The target is a GreA/GreB family elongation factor from Pseudomonadota.

Target sequence: MSNESYQRPPIIVAEHEHERLTGLALSALDHTPGAVDLFAELSRAATMKTLPETVVSVGSVATFEFDGSFYRDYELVDPHRADIAQRRISVLTPVGAMLLGLSEGQSIGWVGPDERAHRVVVERVRPRGVNTNAAAT

Starting nanobody, numbered sequentially along the chain: QVQLQESGGGLVQAGGSLRLSCAASGSTSSIVIMGWYRQAPGKLRELVAAISLGGITHYADSVKGRFTISRDNAKNTVYLQMNSLKAEDTAVYYCNAISLAGGRVTGYWGQGTQVTVSS

Predicted starting complex, target first:
Amino acid sequence: MSNESYQRPPIIVAEHEHERLTGLALSALDHTPGAVDLFAELSRAATMKTLPETVVSVGSVATFEFDGSFYRDYELVDPHRADIAQRRISVLTPVGAMLLGLSEGQSIGWVGPDERAHRVVVERVRPRGVNTNAAAT
Amino acid sequence: QVQLQESGGGLVQAGGSLRLSCAASGSTSSIVIMGWYRQAPGKLRELVAAISLGGITHYADSVKGRFTISRDNAKNTVYLQMNSLKAEDTAVYYCNAISLAGGRVTGYWGQGTQVTVSS
Repeated sequence: MSNESYQRPPIIVAEHEHERLTGLALSALDHTPGAVDLFAELSRAATMKTLPETVVSVGSVATFEFDGSFYRDYELVDPHRADIAQRRISVLTPVGAMLLGLSEGQSIGWVGPDERAHRVVVERVRPRGVNTNAAAT
Repeated sequence: QVQLQESGGGLVQAGGSLRLSCAASGSTSSIVIMGWYRQAPGKLRELVAAISLGGITHYADSVKGRFTISRDNAKNTVYLQMNSLKAEDTAVYYCNAISLAGGRVTGYWGQGTQVTVSS
């Protein structure tokens, strides 16, 4: 109990994204702290050719709680598209890396480079290309 | 603590082959990624290839199809098979291991092994 207090749920990543994101994380390894977290998550992920729409992937729009703060309808994106004012979070941030591959209702905790505990809880996930279609639910 | 020992570097003619090895010792249970980087004189260090414990690999475009990364989990050793070597492959090759322990990420590097490709 004392050494590994955080439990991480299984995550799922699309095959083509796993290959791509491995390269993405490696290219950012020396200057982006979340790159290593992304690597660690990718190394434990199950892969599928096609993911359920309720699984966070690059391009997903997620509603989640992070360390007690609520984030509604944020898109997970590649780093060059990041813009928090536009609700776009990079997959190479620690939060972005930890969101990847989670399903609706899952949570994940980790200790970051600051040696502080962090947690995200995924409430809702939808694909970007179908973003407003599910508003009636 | 993780220690990395590279071997297999040397001088080879263009078109030839070499196989690099990197053995990890110490606190190896925390290693989640191993890989190879290289640095030519006057250039930035660059990724060559990486492999996870799960066997996931990635290669730089410049080596794709010529280099193969592999690992032996029982020996905590990663290999880089380098075929069809070119002058631009000349560099010091460094082994890298990424450890994840208690949520903290730690990188380890070997001392490097020289690969020289003569034309």

All structures and binding outcomes here are computed predictions, with no measurements behind them.

## Step 1: Position 57

For Thr57→Gln, the model expects binding to hold. This binder residue lies in CDR2, the second of the nanobody's three recognition loops. Neither version can be placed reliably on the target, so there are no contacts to compare. The starting design remains the baseline.

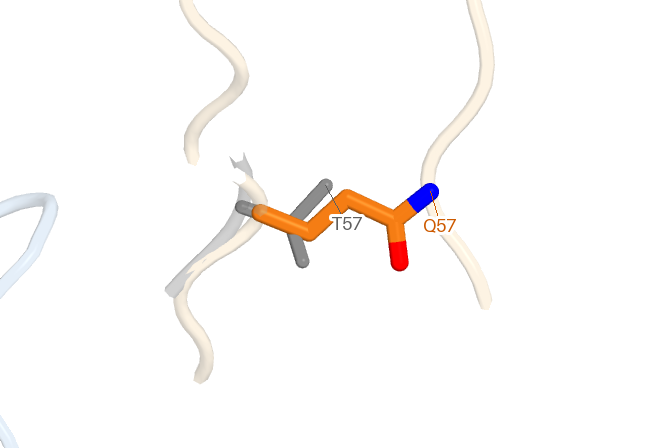
Thr57→Gln is overlaid with the old side chain in gray and the new in orange; target residues, blue in other close-ups, are too distant to draw. Dashes in these pictures mark polar contacts in a single prediction; only those that persist from model to model count as bonds in the text.

## Step 2: Position 56

Ile56→Val: no predicted change in binding. The substitution trims one carbon from a hydrophobic CDR2 side chain, and the binder still has no well-defined position on the target. Ile56 stays.

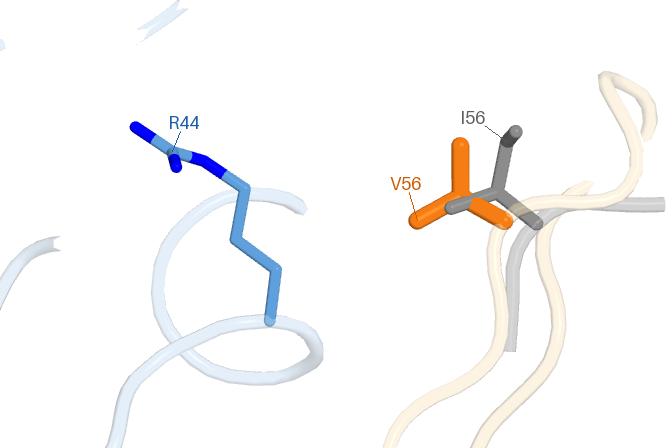
Ile56→Val is shown in an overlay with target Arg44.

## Step 3: Positions 52 and 103

With Ser52→Leu and Gly103→Leu, the variant's predicted engagement with the target likely intensifies. A definite binding arrangement now emerges. In CDR2, Leu52 rests against target Ser43. In CDR3, Leu103 nestles among target Tyr6, Gly109, Trp110 and Val111, while its backbone hydrogen-bonds to target Arg8 and to the backbone of Val111.

Leucine supplies a hydrophobic side chain and restricts the backbone more than glycine does, which plausibly helps CDR3 settle against the target strand. Because the substitutions arrive together, neither can take sole credit. Both enter the baseline.

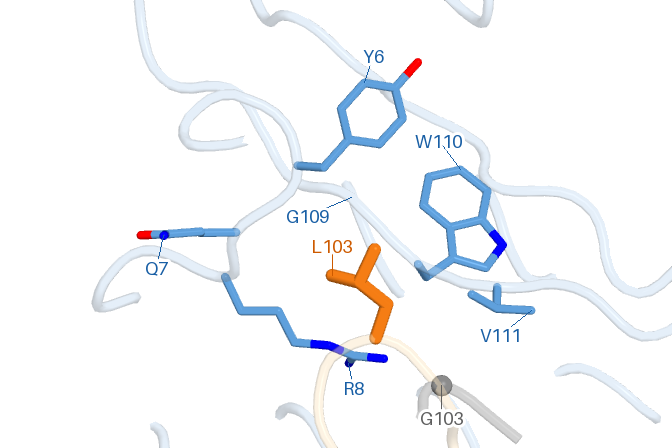
Gly103→Leu is shown with target Tyr6, Gln7, Arg8, Gly109, Trp110 and Val111.

## Step 4: Positions 58 and 103

With His58→Ile and Leu103→Gln, the modelled binder appears to bind far less tightly. In the baseline, His58 of CDR2 lies along a target helix at Glu19, Thr22, Gly23 and Leu26, and Leu103 sits against the strand around target Trp110. The variant has no dependable placement. A polar amide may suit the leucine's site poorly, or isoleucine may be a poor stand-in for the flat histidine ring. Neither is kept.

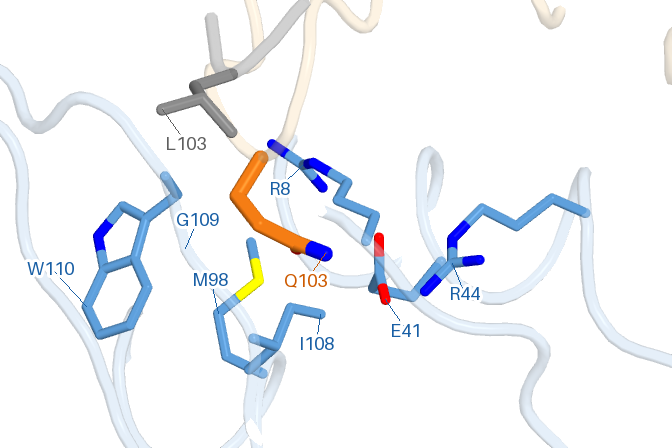
Leu103→Gln is laid onto the baseline complex, with target residues including Arg8, Gly109 and Trp110.

## Step 5: Position 96

For Asn96→Asp, the model expects binding to stay about level. This residue at the base of CDR3 only grazes target Leu29, whether as an amide or an acid, which may explain why the charge matters little. Binder Leu52 gains contact with target Phe39, without evident benefit. The baseline keeps Asn96.

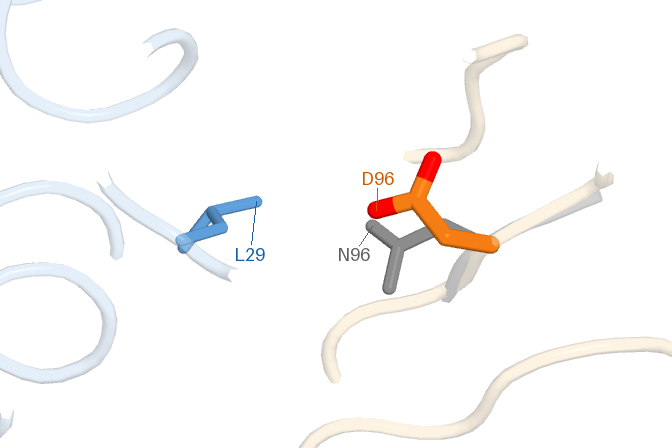
Asn96→Asp is shown with target Leu29.

## Step 6: Positions 54 and 56

Gly54→Asp with Ile56→Arg: a far better binder, by prediction. Neither of the old CDR2 residues keeps a consistent contact with the target. Arg56 now hydrogen-bonds to target His18, Asp54 finds no regular partner, and binder His58 loses contact with target Gly23.

Arginine's length and polar tip plausibly let it reach a partner unavailable to isoleucine or valine. Asp54 could also contribute by shaping the loop, and this step cannot separate the two effects. Both are carried forward.

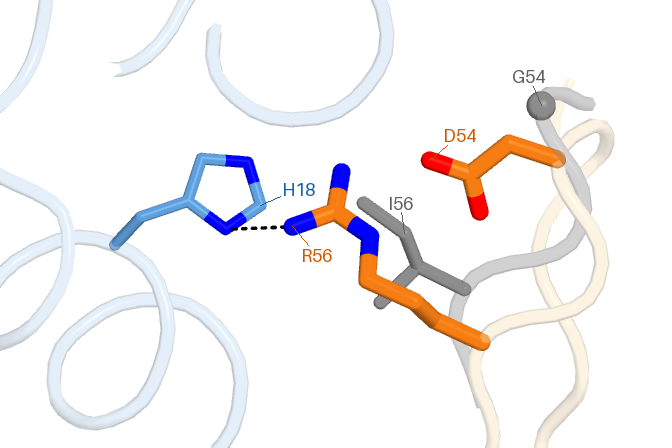
Ile56→Arg and Gly54→Asp are shown with target His18.

## Step 7: Positions 50 and 103

With Ala50→Ile and Leu103→Met, predicted engagement likely fades sharply. In CDR2, Ile50 keeps alanine's contact with target Leu26 and adds Phe39. Met103 retains the backbone hydrogen bonds and strand contacts, but trades packing against target Tyr6 and Gln7 for Ala117. Binder Ile33 and Arg56 also gain packing, against target Ser43 and His18 respectively.

Other losses cluster on one target helix. Binder Tyr37 loses its hydrogen bond to the Leu26 backbone, binder Arg45 its salt bridge to Asp30, and binder Ile98 its contact with Leu29. The new side chains may shift the binder enough that their added contacts cannot repay these losses. The baseline stands.

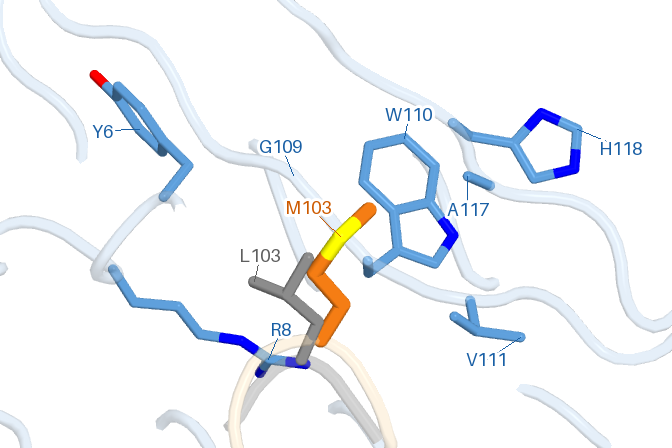
Leu103→Met is shown with target residues including Tyr6, Arg8, Trp110, Val111 and Ala117.

## Step 8: Position 100

With Leu100→Ile, the binder appears in the model to bind less tightly. Leu100 in CDR3 leans against target Arg8, whereas isoleucine meets target Ala40 instead. The two side chains are isomers, so shape is the likely issue: branching next to the backbone may steer isoleucine away from Arg8. Leu100 is retained.

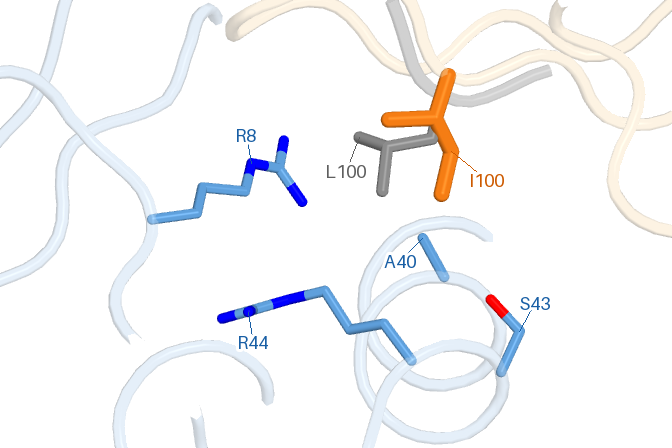
Leu100→Ile is shown with target Arg8, Ala40, Ser43 and Arg44.

## Step 9: Positions 100 and 104

For Leu100→Phe with Arg104→Phe, the model expects binding to fall steeply. In the baseline CDR3, Leu100 contacts target Arg8 and Arg104 forms a salt bridge with target Glu115. Phenylalanine cannot supply that charge, and its ring may fit poorly at position 100. The variant cannot be placed with confidence, so both explanations remain tentative. Both substitutions are dropped.

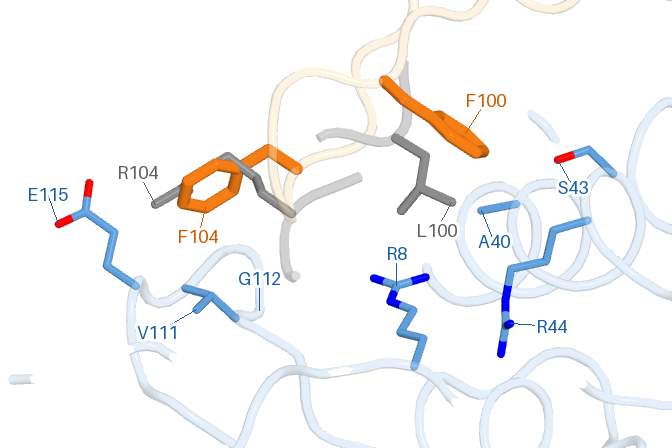
Leu100→Phe and Arg104→Phe are shown with target residues including Arg8, Ala40, Val111 and Glu115.

## Step 10: Positions 52 and 58

Leu52→Gly with His58→Leu: a far worse binder in the prediction. In the current CDR2, Leu52 only brushes target His18 and Phe39, while His58 rests on target Thr22 and Leu26. The variant settles into no clear arrangement. Glycine may loosen the loop, and leucine may not reproduce histidine's fit against the helix. The baseline is unchanged.

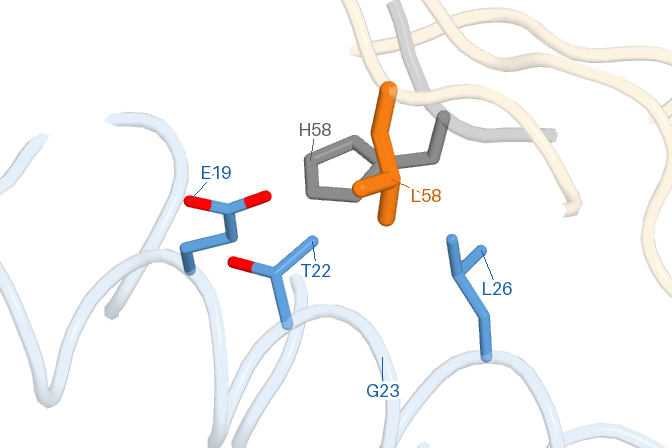
His58→Leu is shown with target Glu19, Thr22, Gly23 and Leu26.

## Step 11: Position 58

The His58→Tyr variant's computed engagement likely fades. Tyrosine preserves the contacts with target Thr22 and Leu26 and adds Gly23, so the contacts do not explain the decline. This single substitution suggests that histidine's smaller size or particular polarity matters, beyond simply having a ring. His58 stays.

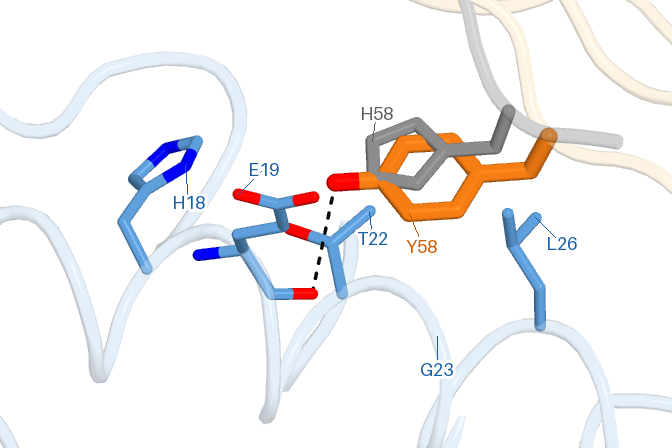
His58→Tyr is shown with target His18, Glu19, Thr22, Gly23 and Leu26.

## Step 12: Positions 104 and 105

With Arg104→Phe and Val105→Tyr, the modelled binder appears to hold the target much less tightly. Baseline Arg104 pairs with target Glu115, and its CDR3 neighbor Val105 fits against Val36 and Ala40 on a target helix. No trustworthy complex emerges for the variant. As in step 9, removing the positive charge is a possible cause, though tyrosine may also crowd the helix. Neither substitution is adopted.

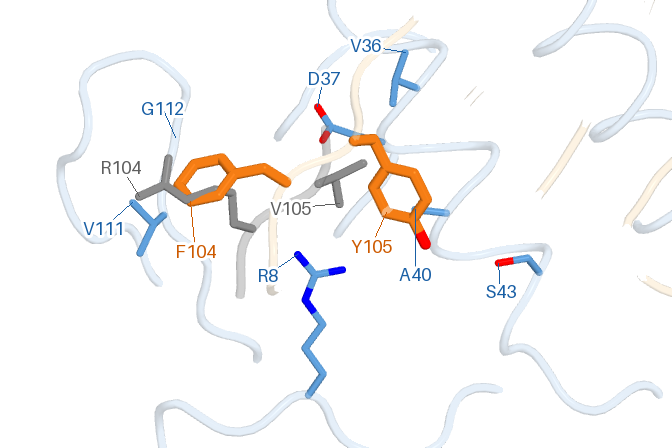
Val105→Tyr and Arg104→Phe are shown with target residues including Val36, Asp37, Ala40 and Val111.

## Step 13: Positions 100 and 103

For Leu100→Tyr with Leu103→Phe, the model expects a large fall in binding. Between them, the two CDR3 leucines cover the target loop from Tyr6 to Arg8 and the strand from Gly109 to Val111. With aromatic rings at both positions, the binder's placement becomes uncertain. Excess bulk is a reasonable guess, but it cannot be assigned to either site. Both leucines remain.

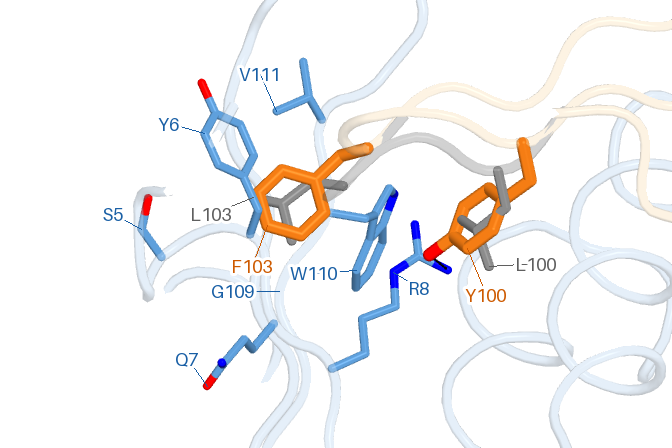
Leu103→Phe and Leu100→Tyr are shown with target residues including Tyr6, Arg8, Trp110 and Val111.

## Step 14: Position 33

Ile33→Ser: a much better predicted binder. This CDR1 residue contacts target Phe39 both before and after the substitution. The new contact is elsewhere, as binder Leu100 reaches target Ala40 while keeping Arg8. A smaller side chain may let the binder sit closer to this helix, although so modest a contact change does not fully explain so large a gain. Ser33 joins the baseline.

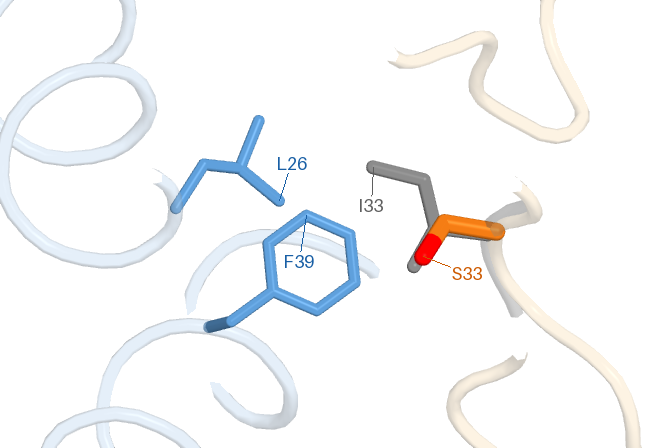
Ile33→Ser is shown with target Leu26 and Phe39.

## Step 15: Position 100

The Leu100→Arg variant's predicted engagement likely weakens. Arginine replaces leucine's packing against target Arg8 and Ala40 with hydrogen bonds to target Ser43 and the Ala40 backbone. Binder Leu103 also loses contact with target Gln7, and binder Arg104 with target Val111. The new bonds apparently do not make up for the lost fit, and a positive charge near target Arg8 may add a penalty. Leu100 stays.

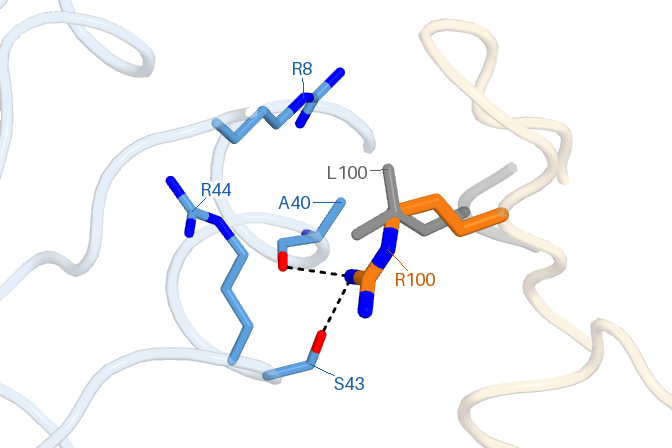
Leu100→Arg is shown with target Arg8, Ala40, Ser43 and Arg44.

## The resulting design

The best design overall carries Ile33→Ser, Ser52→Leu, Gly54→Asp, Ile56→Arg and Gly103→Leu. It has a confidently modelled interface and is predicted to bind far better than the starting nanobody.

Final sequence: QVQLQESGGGLVQAGGSLRLSCAASGSTSSIVSMGWYRQAPGKLRELVAAILLDGRTHYADSVKGRFTISRDNAKNTVYLQMNSLKAEDTAVYYCNAISLAGLRVTGYWGQGTQVTVSS

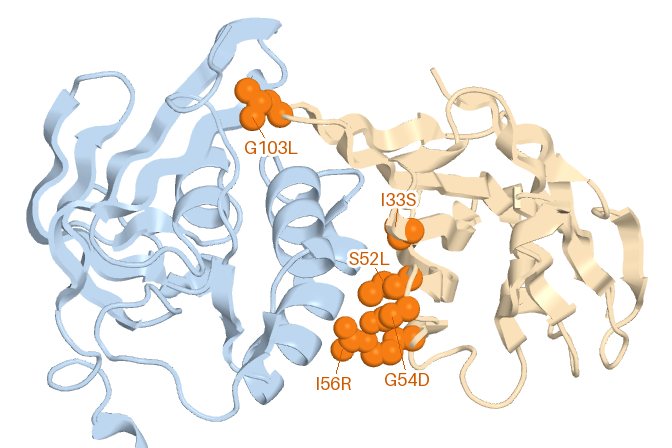
The whole final complex shows the target in pale blue and the binder in pale orange, with side chains that differ from the start as orange spheres.

## What this target wants

In CDR3, the predictions favor medium-sized aliphatic side chains alongside a positive charge. Binder Leu103 lies between target Tyr6 and the Trp110 strand, supported by backbone hydrogen bonds, and binder Leu100 spans target Arg8 and Ala40. Binder Val105 meets target Val36, Asp37 and Ala40, while binder Arg104 pairs with target Glu115.

Against the target helices, they favor a small serine at binder position 33, which joins binder Val32, Leu52 and Ile98 around target Phe39, and histidine at 58 against target Thr22 and Leu26. The framework participates too: binder Tyr37, Arg45, Leu47 and Trp109, with Ala50 of CDR2, cover target Leu26, Leu29 and Asp30. Binder Asp54 and Arg56 are favored as a pair, although the hydrogen bond to target His18 is not among the final design's contacts.

The predictions argue directly against isoleucine or arginine at binder position 100 and tyrosine at 58. From paired substitutions only, they also caution against aromatic rings at 100 and 103 to 105, glutamine or methionine at 103, isoleucine at 50, glycine at 52 and aliphatic residues at 58. Overall, they favor preserving the fit across the whole interface over adding a local contact at its expense.